Mutating an antibody Fv against a putative quinol monooxygenase

The binder covers a surface where helices lie beside a loop and a strand, mixing hydrophobic and charged side chains. The target is a putative quinol monooxygenase from Actinomycetes. All structures and changes in binding here are predictions, not measurements.

Target: MTAITVIARLTAREGQEDAVRAMSVSLVEPSRSEEGNLSYRTYNDATDARRWVVVEEWESREAFDRHLSSPHMASAFEAGAMLLDSPPVELIVATDDHARVDAPS

Starting Fv: VH: EVQLVESGGGLVQPGGSLRLSCAASGFTISSYFMHWVRQAPGKGLEWVASIVTSAGKTYYADSVKGRFTISADTSKNTAYLQMNSLRAEDTAVYYCARQSLFVIPGENKDYWGQGTLVTVSS VL: DIQMTQSPSSLSASVGDRVTITCRASQSDDIYVAWYQQKPGKAPKLLIYSDDYLQSGVPSRFSGSRSGTDFTLTISSLQPEDFATYYCQQRNWRNPGILTFGQGTKVEIK

Here is the predicted structure of the unmutated complex.
Amino acid sequence: MTAITVIARLTAREGQEDAVRAMSVSLVEPSRSEEGNLSYRTYNDATDARRWVVVEEWESREAFDRHLSSPHMASAFEAGAMLLDSPPVELIVATDDHARVDAPS
Amino acid sequence: EVQLVESGGGLVQPGGSLRLSCAASGFTISSYFMHWVRQAPGKGLEWVASIVTSAGKTYYADSVKGRFTISADTSKNTAYLQMNSLRAEDTAVYYCARQSLFVIPGENKDYWGQGTLVTVSS
Amino acid sequence: DIQMTQSPSSLSASVGDRVTITCRASQSDDIYVAWYQQKPGKAPKLLIYSDDYLQSGVPSRFSGSRSGTDFTLTISSLQPEDFATYYCQQRNWRNPGILTFGQGTKVEIK
């Protein structure tokens, strides 16, 4: 199975910064406890309290898909429609894709 | 390979019932929107119903609310559309479609089945 | 419910022409638009999602954009295989399971 890195970007709706912080923090421990999670870290933009980035590593795409269907992500999806200004963007980077680049020199 | 295969269409009398199935392969339906979209002969596309099983959420067009029920069986990776009190205007090709919950750049985003024909006629 | 109007209902154009199809929504906030192509007897095929993201395998002559409540599909240089009916599909982020399709635009090659 190919390990993947996921970079999630999300922006709080104006006035919802504290609620999004609480939601973002609440997802860390459950996500790190999932089978197949290699790491899960959430970051708030130092110059914009509304902006968040989550950097995730998963053993496989299947592990990430199970994460997206977990109870804590289902709750986050429902809350996000109320709290975020737009749908989160999930940029998927397969870690082994970079290692697959043949660099014969 | 992602595939969606609809089945269960056919000829039914007004007031009758029919259950459509959408068997999914190549992905787990629980992390996606599963949509039913229909197209009457010579007409445009009309959204019918959607389900997100992970959130326990269902959505219905006003034209079918109270008559149709969308459901899913995640153990069979299959979505269903139970259609009751069928009317002539429900005659259409019914498509099943998948849509991501999130924006995932660079990936194929939607898949559609081939459609299954439902004809409501006396 | 989101109301939308797709225009034109049909058009005729020559190979090489720039073609523009517009959907107008009743609101601009929280609205995301996808564009579909459908040929007779076939399932719809996604071209553009989330306003301006190109679906994998779709030629770069297709593009999407938005300005306020107006959402636009552009074919920069029409090809013979682009003869089809085009639909916009709107989704409201606040109620993302609800979809609304435009009425369709039939593009005929002249």

HC and LC mark the binder's heavy and light chains, each numbered sequentially. Each mutant is built on and compared with the current lead, initially the starting Fv, and only improvements carry forward.

HC L101 rests on target F77, and LC Y32 on target P87. Does HC L101→S/LC Y32→H make a better or a worse binder? A far worse one is predicted, with no reliable pose. Lost hydrophobic contact may contribute, but neither mutation is tested alone.

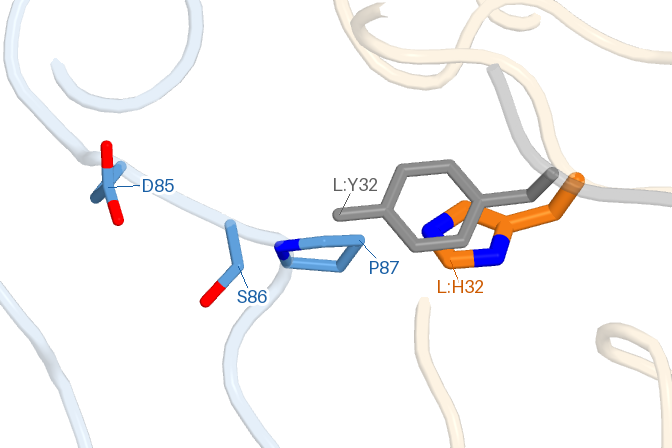
LC Y32→H near target D85, S86 and P87, with the old side chain gray, the new one orange and the target blue. Dashes in these pictures mark polar contacts in a single prediction; only those that persist from model to model count as bonds in the text.

Would HC S30→H/LC Y32→N hurt the grip, given that the serine grazes target S69 and the tyrosine lies against target P87? Yes, predicted binding weakens. The placement is too uncertain for contacts to explain why.

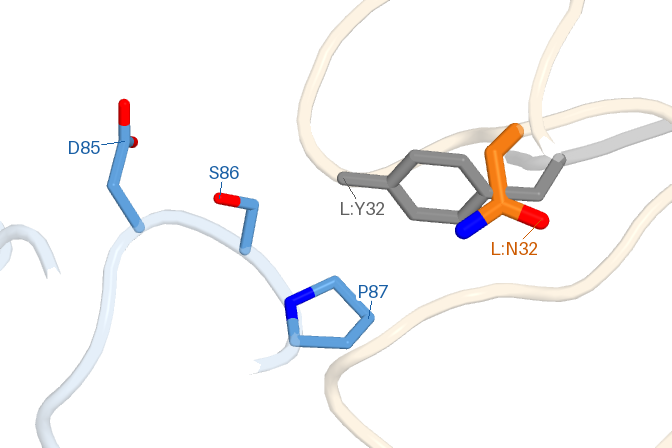
LC Y32→N near target D85, S86 and P87.

HC S30 skims target S69, while LC R94 sits near the similarly charged target R13. Should I expect HC S30→H/LC R94→Y to boost binding? No, expect a steep decline. No dependable pose emerges, and removing a possible repulsion is apparently not enough.

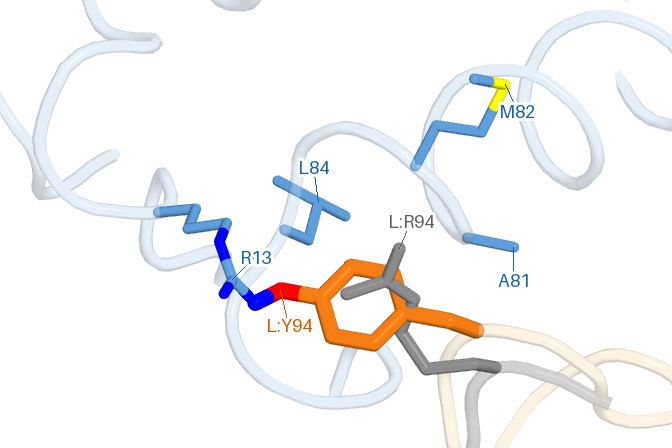
LC R94→Y beside target R13, A81, M82 and L84.

HC F102 nestles among target L68, M73, F77, P88 and E90, and LC R94 neighbors target R13. Would you expect HC F102→W/LC R94→I to help engagement? No, predicted engagement is about the same. Tryptophan keeps those contacts except F77, and isoleucine brushes target R13 and A81. Reduced repulsion might offset lost packing.

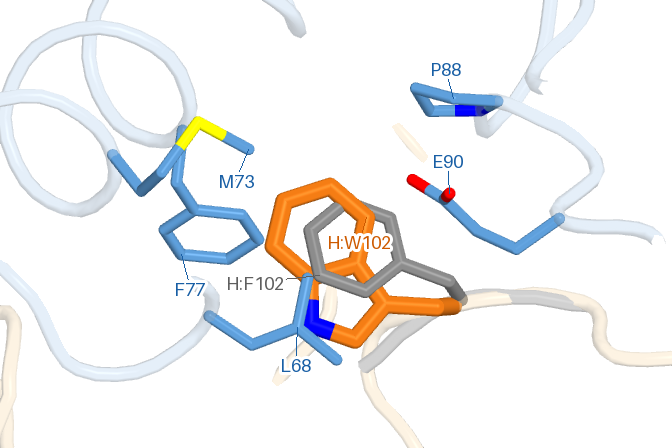
HC F102→W among target L68, M73, F77, P88 and E90.

HC I104 leans on target I92, and LC R94 remains near target R13. Is HC I104→R/LC R94→Y a better or a worse binder? Far worse, by prediction, and its pose is unresolved. Both mutants carrying LC R94→Y fare badly, which casts suspicion on tyrosine without isolating it.

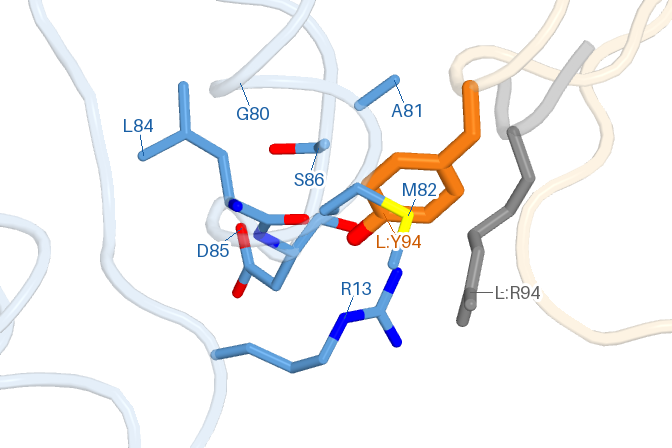
LC R94→Y, laid onto the earlier design's pose, near target R13, A81 and L84.

Would HC S54→G/HC P105→I, at residues touching target S69 and V89 respectively, hurt the grip? No, predicted binding holds steady. Glycine just reaches target A74, while isoleucine contacts target V89 and L91 and forms a backbone hydrogen bond with target E90. Losses elsewhere, including the salt bridge from LC D30 to target R13, may cancel the gain.

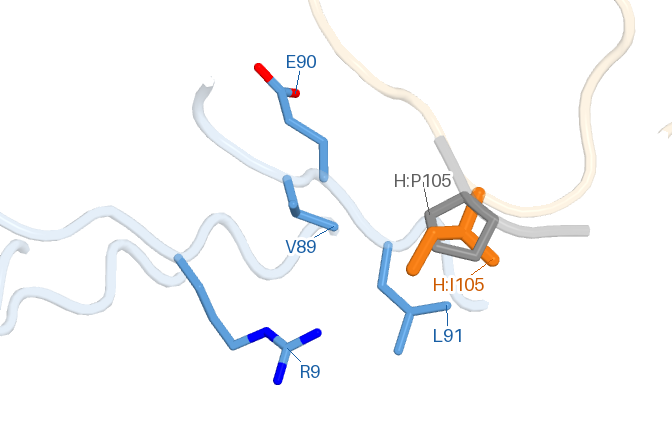
HC P105→I beside target R9, V89, E90 and L91.

HC A55 hardly reaches target A74 and E78, and HC P105 sits on target V89. Should I expect a boost from HC A55→V/HC P105→V? Yes, a boost is predicted, and this becomes the current lead. HC V55 now packs against target A74 and E78. HC V105 meets target L91 and hydrogen-bonds to the backbone of target E90, using an amide hydrogen that proline lacks. Fuller packing and strand pairing could both contribute.

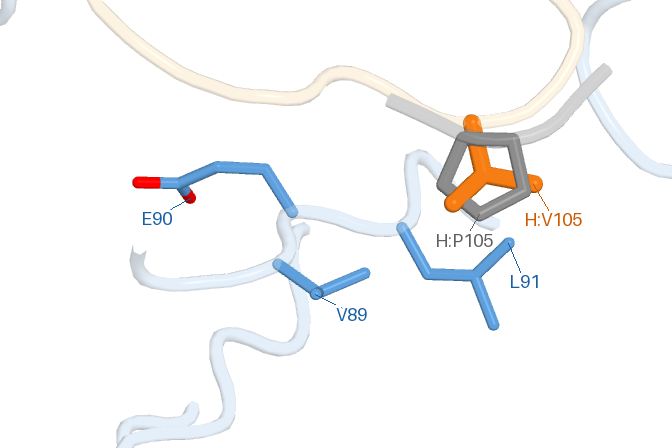
HC P105→V along target V89, E90 and L91.

HC I104 now contacts target E90 and I92, and LC Y32 covers target P87. Would HC I104→S/LC Y32→E help engagement? Yes, it is expected to help, and both mutations join the current lead. Serine hydrogen-bonds to target E90, while glutamate only grazes target P87. Elsewhere, HC S31 and HC Y32 gain hydrogen bonds to target D65 and R61 respectively. A small hydroxyl side chain may suit the acidic E90 better than isoleucine does.

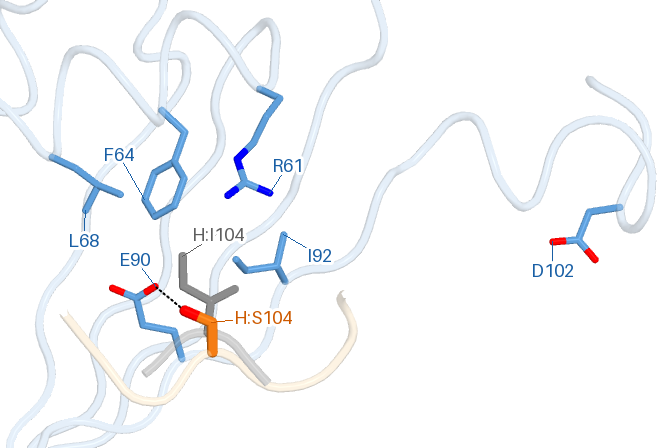
HC I104→S near target R61, E90 and I92.

HC S54 rests against target S69, and LC Y53 skims target V89. Does HC S54→N/LC Y53→R make the binder better or worse? Neither; predicted binding stays comparable. Asparagine adds a hydrogen bond to the backbone of target L68. However, the arginine approaches the positive target R9, and HC V105 loses a backbone bond with target I92, perhaps evening the balance.

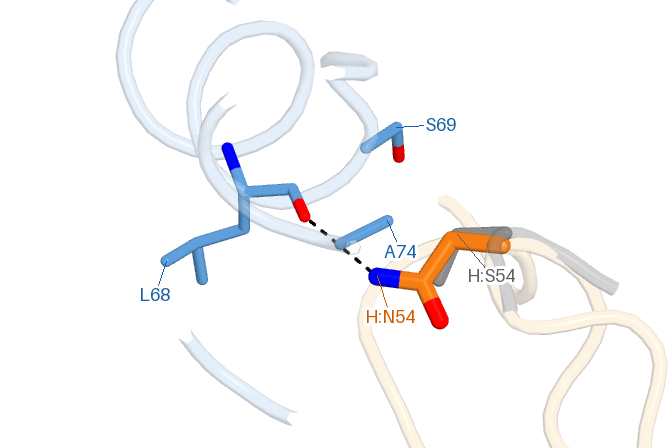
HC S54→N beside target L68, S69 and A74.

Would HC S54→N/LC R91→Q hurt the grip, when the serine touches target S69 and the arginine has no lasting target contact? Yes, weaker binding is predicted. Asparagine again bonds to target L68, and glutamine makes no stable contact. The bond from HC V105 to target I92 disappears, as it does in the previous mutant, so it cannot alone explain the decline. LC R91 may support the binding loops indirectly.

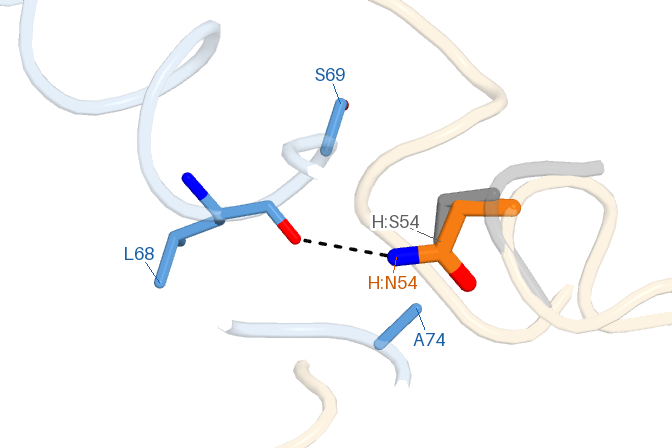
HC S54→N with target L68, S69 and A74.

HC S54 meets target S69, and LC P96 lies on target F77. Should I expect HC S54→N/LC P96→T to boost binding? No, expect a large drop. Asparagine makes its bond to target L68, but threonine scarcely reaches F77, HC V55 loses its own contact with that ring, and HC K57 loses its salt bridge to target E78. Since asparagine is tolerated in another pairing, disruption around F77 seems the likelier cause.

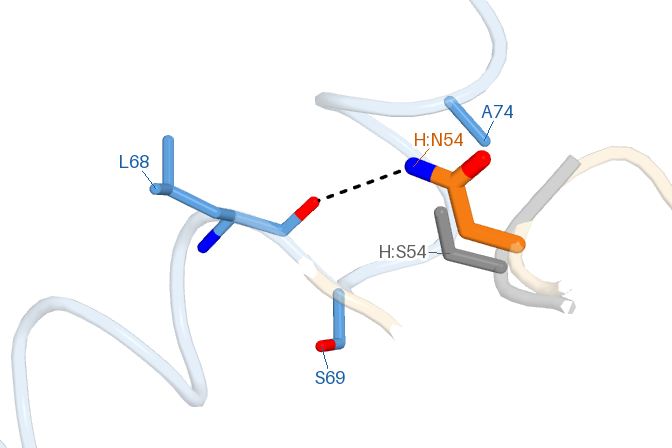
HC S54→N facing target L68, S69 and A74.

HC V105 pairs with the backbone of target E90 and I92 and touches target L91, while HC E107 forms a salt bridge with target R61. Would you expect HC V105→H/HC E107→L to help? Yes, modelled engagement improves, making this the current lead. Histidine preserves valine's contacts. Leucine trades the salt bridge for a backbone bond with target I92 and packing along target I92, V93 and A94. Longer pairing with this hydrophobic strand plausibly outweighs the lost charge pair.

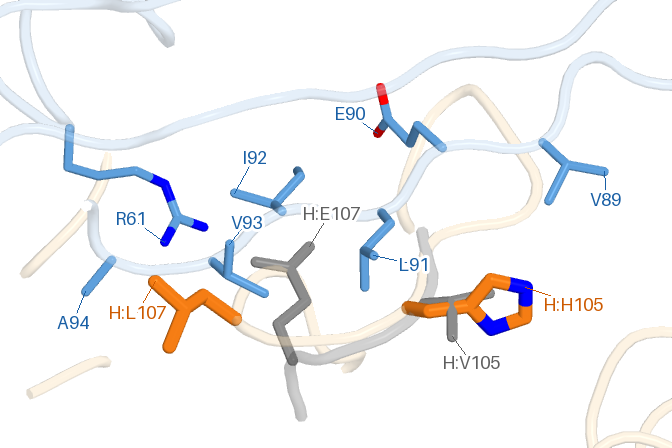
HC V105→H/HC E107→L beside target R61 and the strand from V89 to A94.

HC V55 fits against target A74, F77 and E78, while LC P96 now only brushes F77. Is HC V55→L/LC P96→I better or worse? Much worse binding is predicted. Both new side chains contact target F77, but HC F33 loses its hold on that ring, and both HC L55 packing and the HC K57 salt bridge are absent at target E78. The extra bulk may crowd this patch.

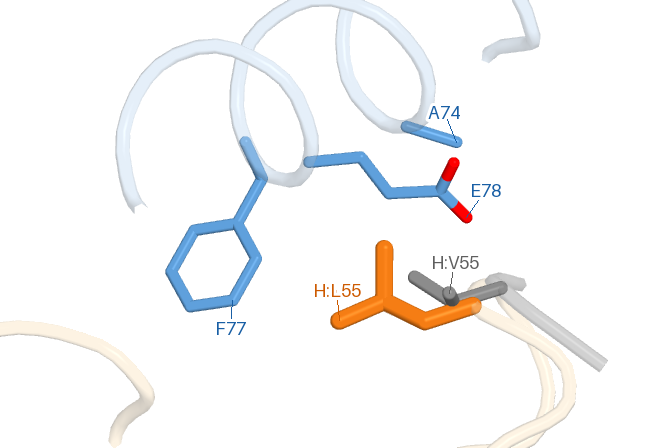
HC V55→L against target A74, F77 and E78.

HC Y32 hydrogen-bonds to target R61 and D65, and HC L107 lies along target I92 to A94. Would HC Y32→H/HC L107→K hurt the grip? Yes, computed binding weakens sharply. Histidine only grazes R61, and lysine finds no steady partner. Two anchors seem lost at once, and the positive R61 may also repel lysine.

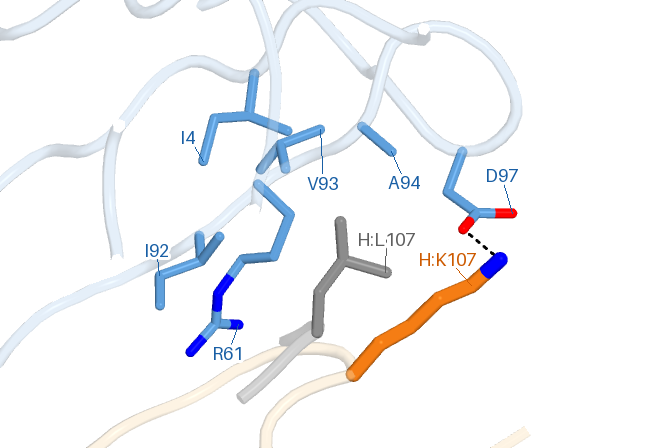
HC L107→K near target R61, I92, V93 and A94.

HC L101 presses on target F77, and LC R94, though near target R13, now hydrogen-bonds to the backbone of target A81 and L84. Should I expect a boost from HC L101→P/LC R94→V? No, expect a severe decline. Without a trustworthy pose the cause is uncertain, but proline could distort the loop, and valine's side chain cannot make hydrogen bonds.

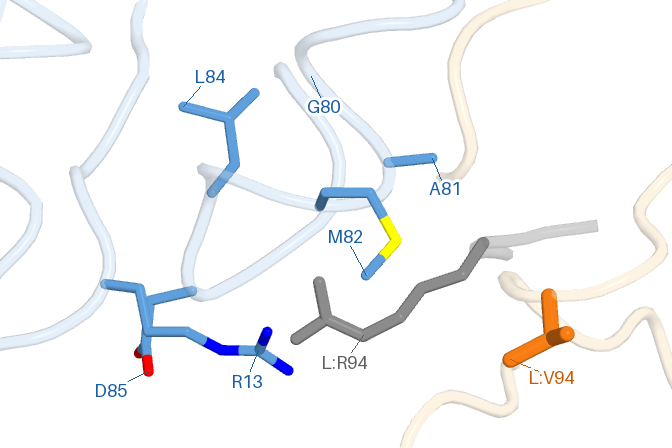
LC R94→V, laid onto the earlier design's pose, near target R13, A81 and L84.

HC H105 and HC L107 together follow the target strand from E90 to A94. Would HC H105→E/HC L107→E help engagement? No, it is predicted to hinder it greatly. The glutamates form salt bridges with target R9 and R61 respectively, but both backbone bonds to target I92 vanish, along with their packing from L91 to A94. Charge pairs appear to be a poor substitute for following the strand.

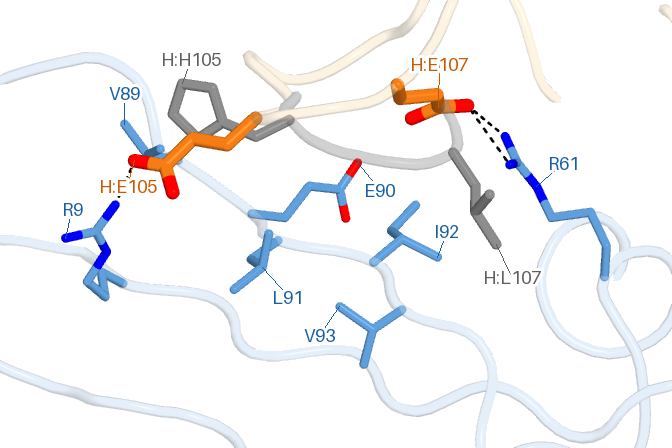
HC H105→E/HC L107→E near target R9, R61 and the strand from V89 to V93.

The best design overall carries HC A55→V/HC I104→S/HC P105→H/HC E107→L/LC Y32→E. It is predicted to bind far better than the starting Fv, with a confidently modelled interface.

Final Fv: VH: EVQLVESGGGLVQPGGSLRLSCAASGFTISSYFMHWVRQAPGKGLEWVASIVTSVGKTYYADSVKGRFTISADTSKNTAYLQMNSLRAEDTAVYYCARQSLFVSHGLNKDYWGQGTLVTVSS VL: DIQMTQSPSSLSASVGDRVTITCRASQSDDIEVAWYQQKPGKAPKLLIYSDDYLQSGVPSRFSGSRSGTDFTLTISSLQPEDFATYYCQQRNWRNPGILTFGQGTKVEIK

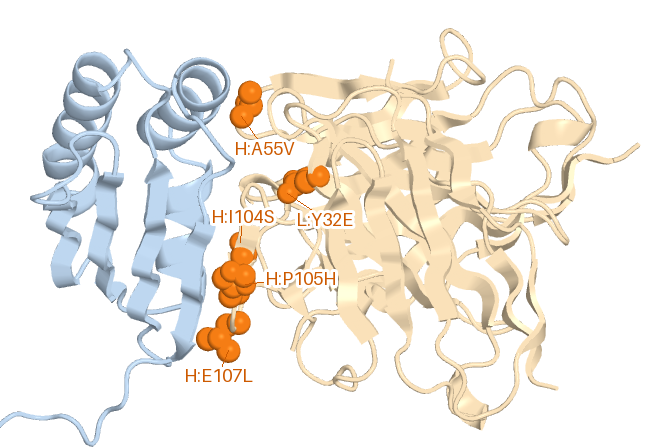
The whole final complex, with the target pale blue, the binder pale orange and side chains that differ from the start as orange spheres.

What does this target want from a binder? The predictions favor a third HC binding loop that pairs with the target backbone from P88 to I92 through HC V103, H105 and L107. They favor a small polar residue at HC 104, an available backbone amide at HC 105 and a hydrophobic side chain at HC 107, although every mutation is tested with a partner.

Around target F77, they favor aromatic HC F33 and F102, aliphatic HC L101 and a modestly sized HC V55. At the edges, they favor keeping HC Y32 bonded to target R61 and D65, HC K57 paired with target E78, and LC W93 and R94 against the target loop around L84.

The predictions argue against glutamates at both HC 105 and 107, lysine at HC 107, tyrosine at LC 94 and further bulk around target F77. They also suggest caution in replacing HC Y32, HC L101, LC R91 or LC P96.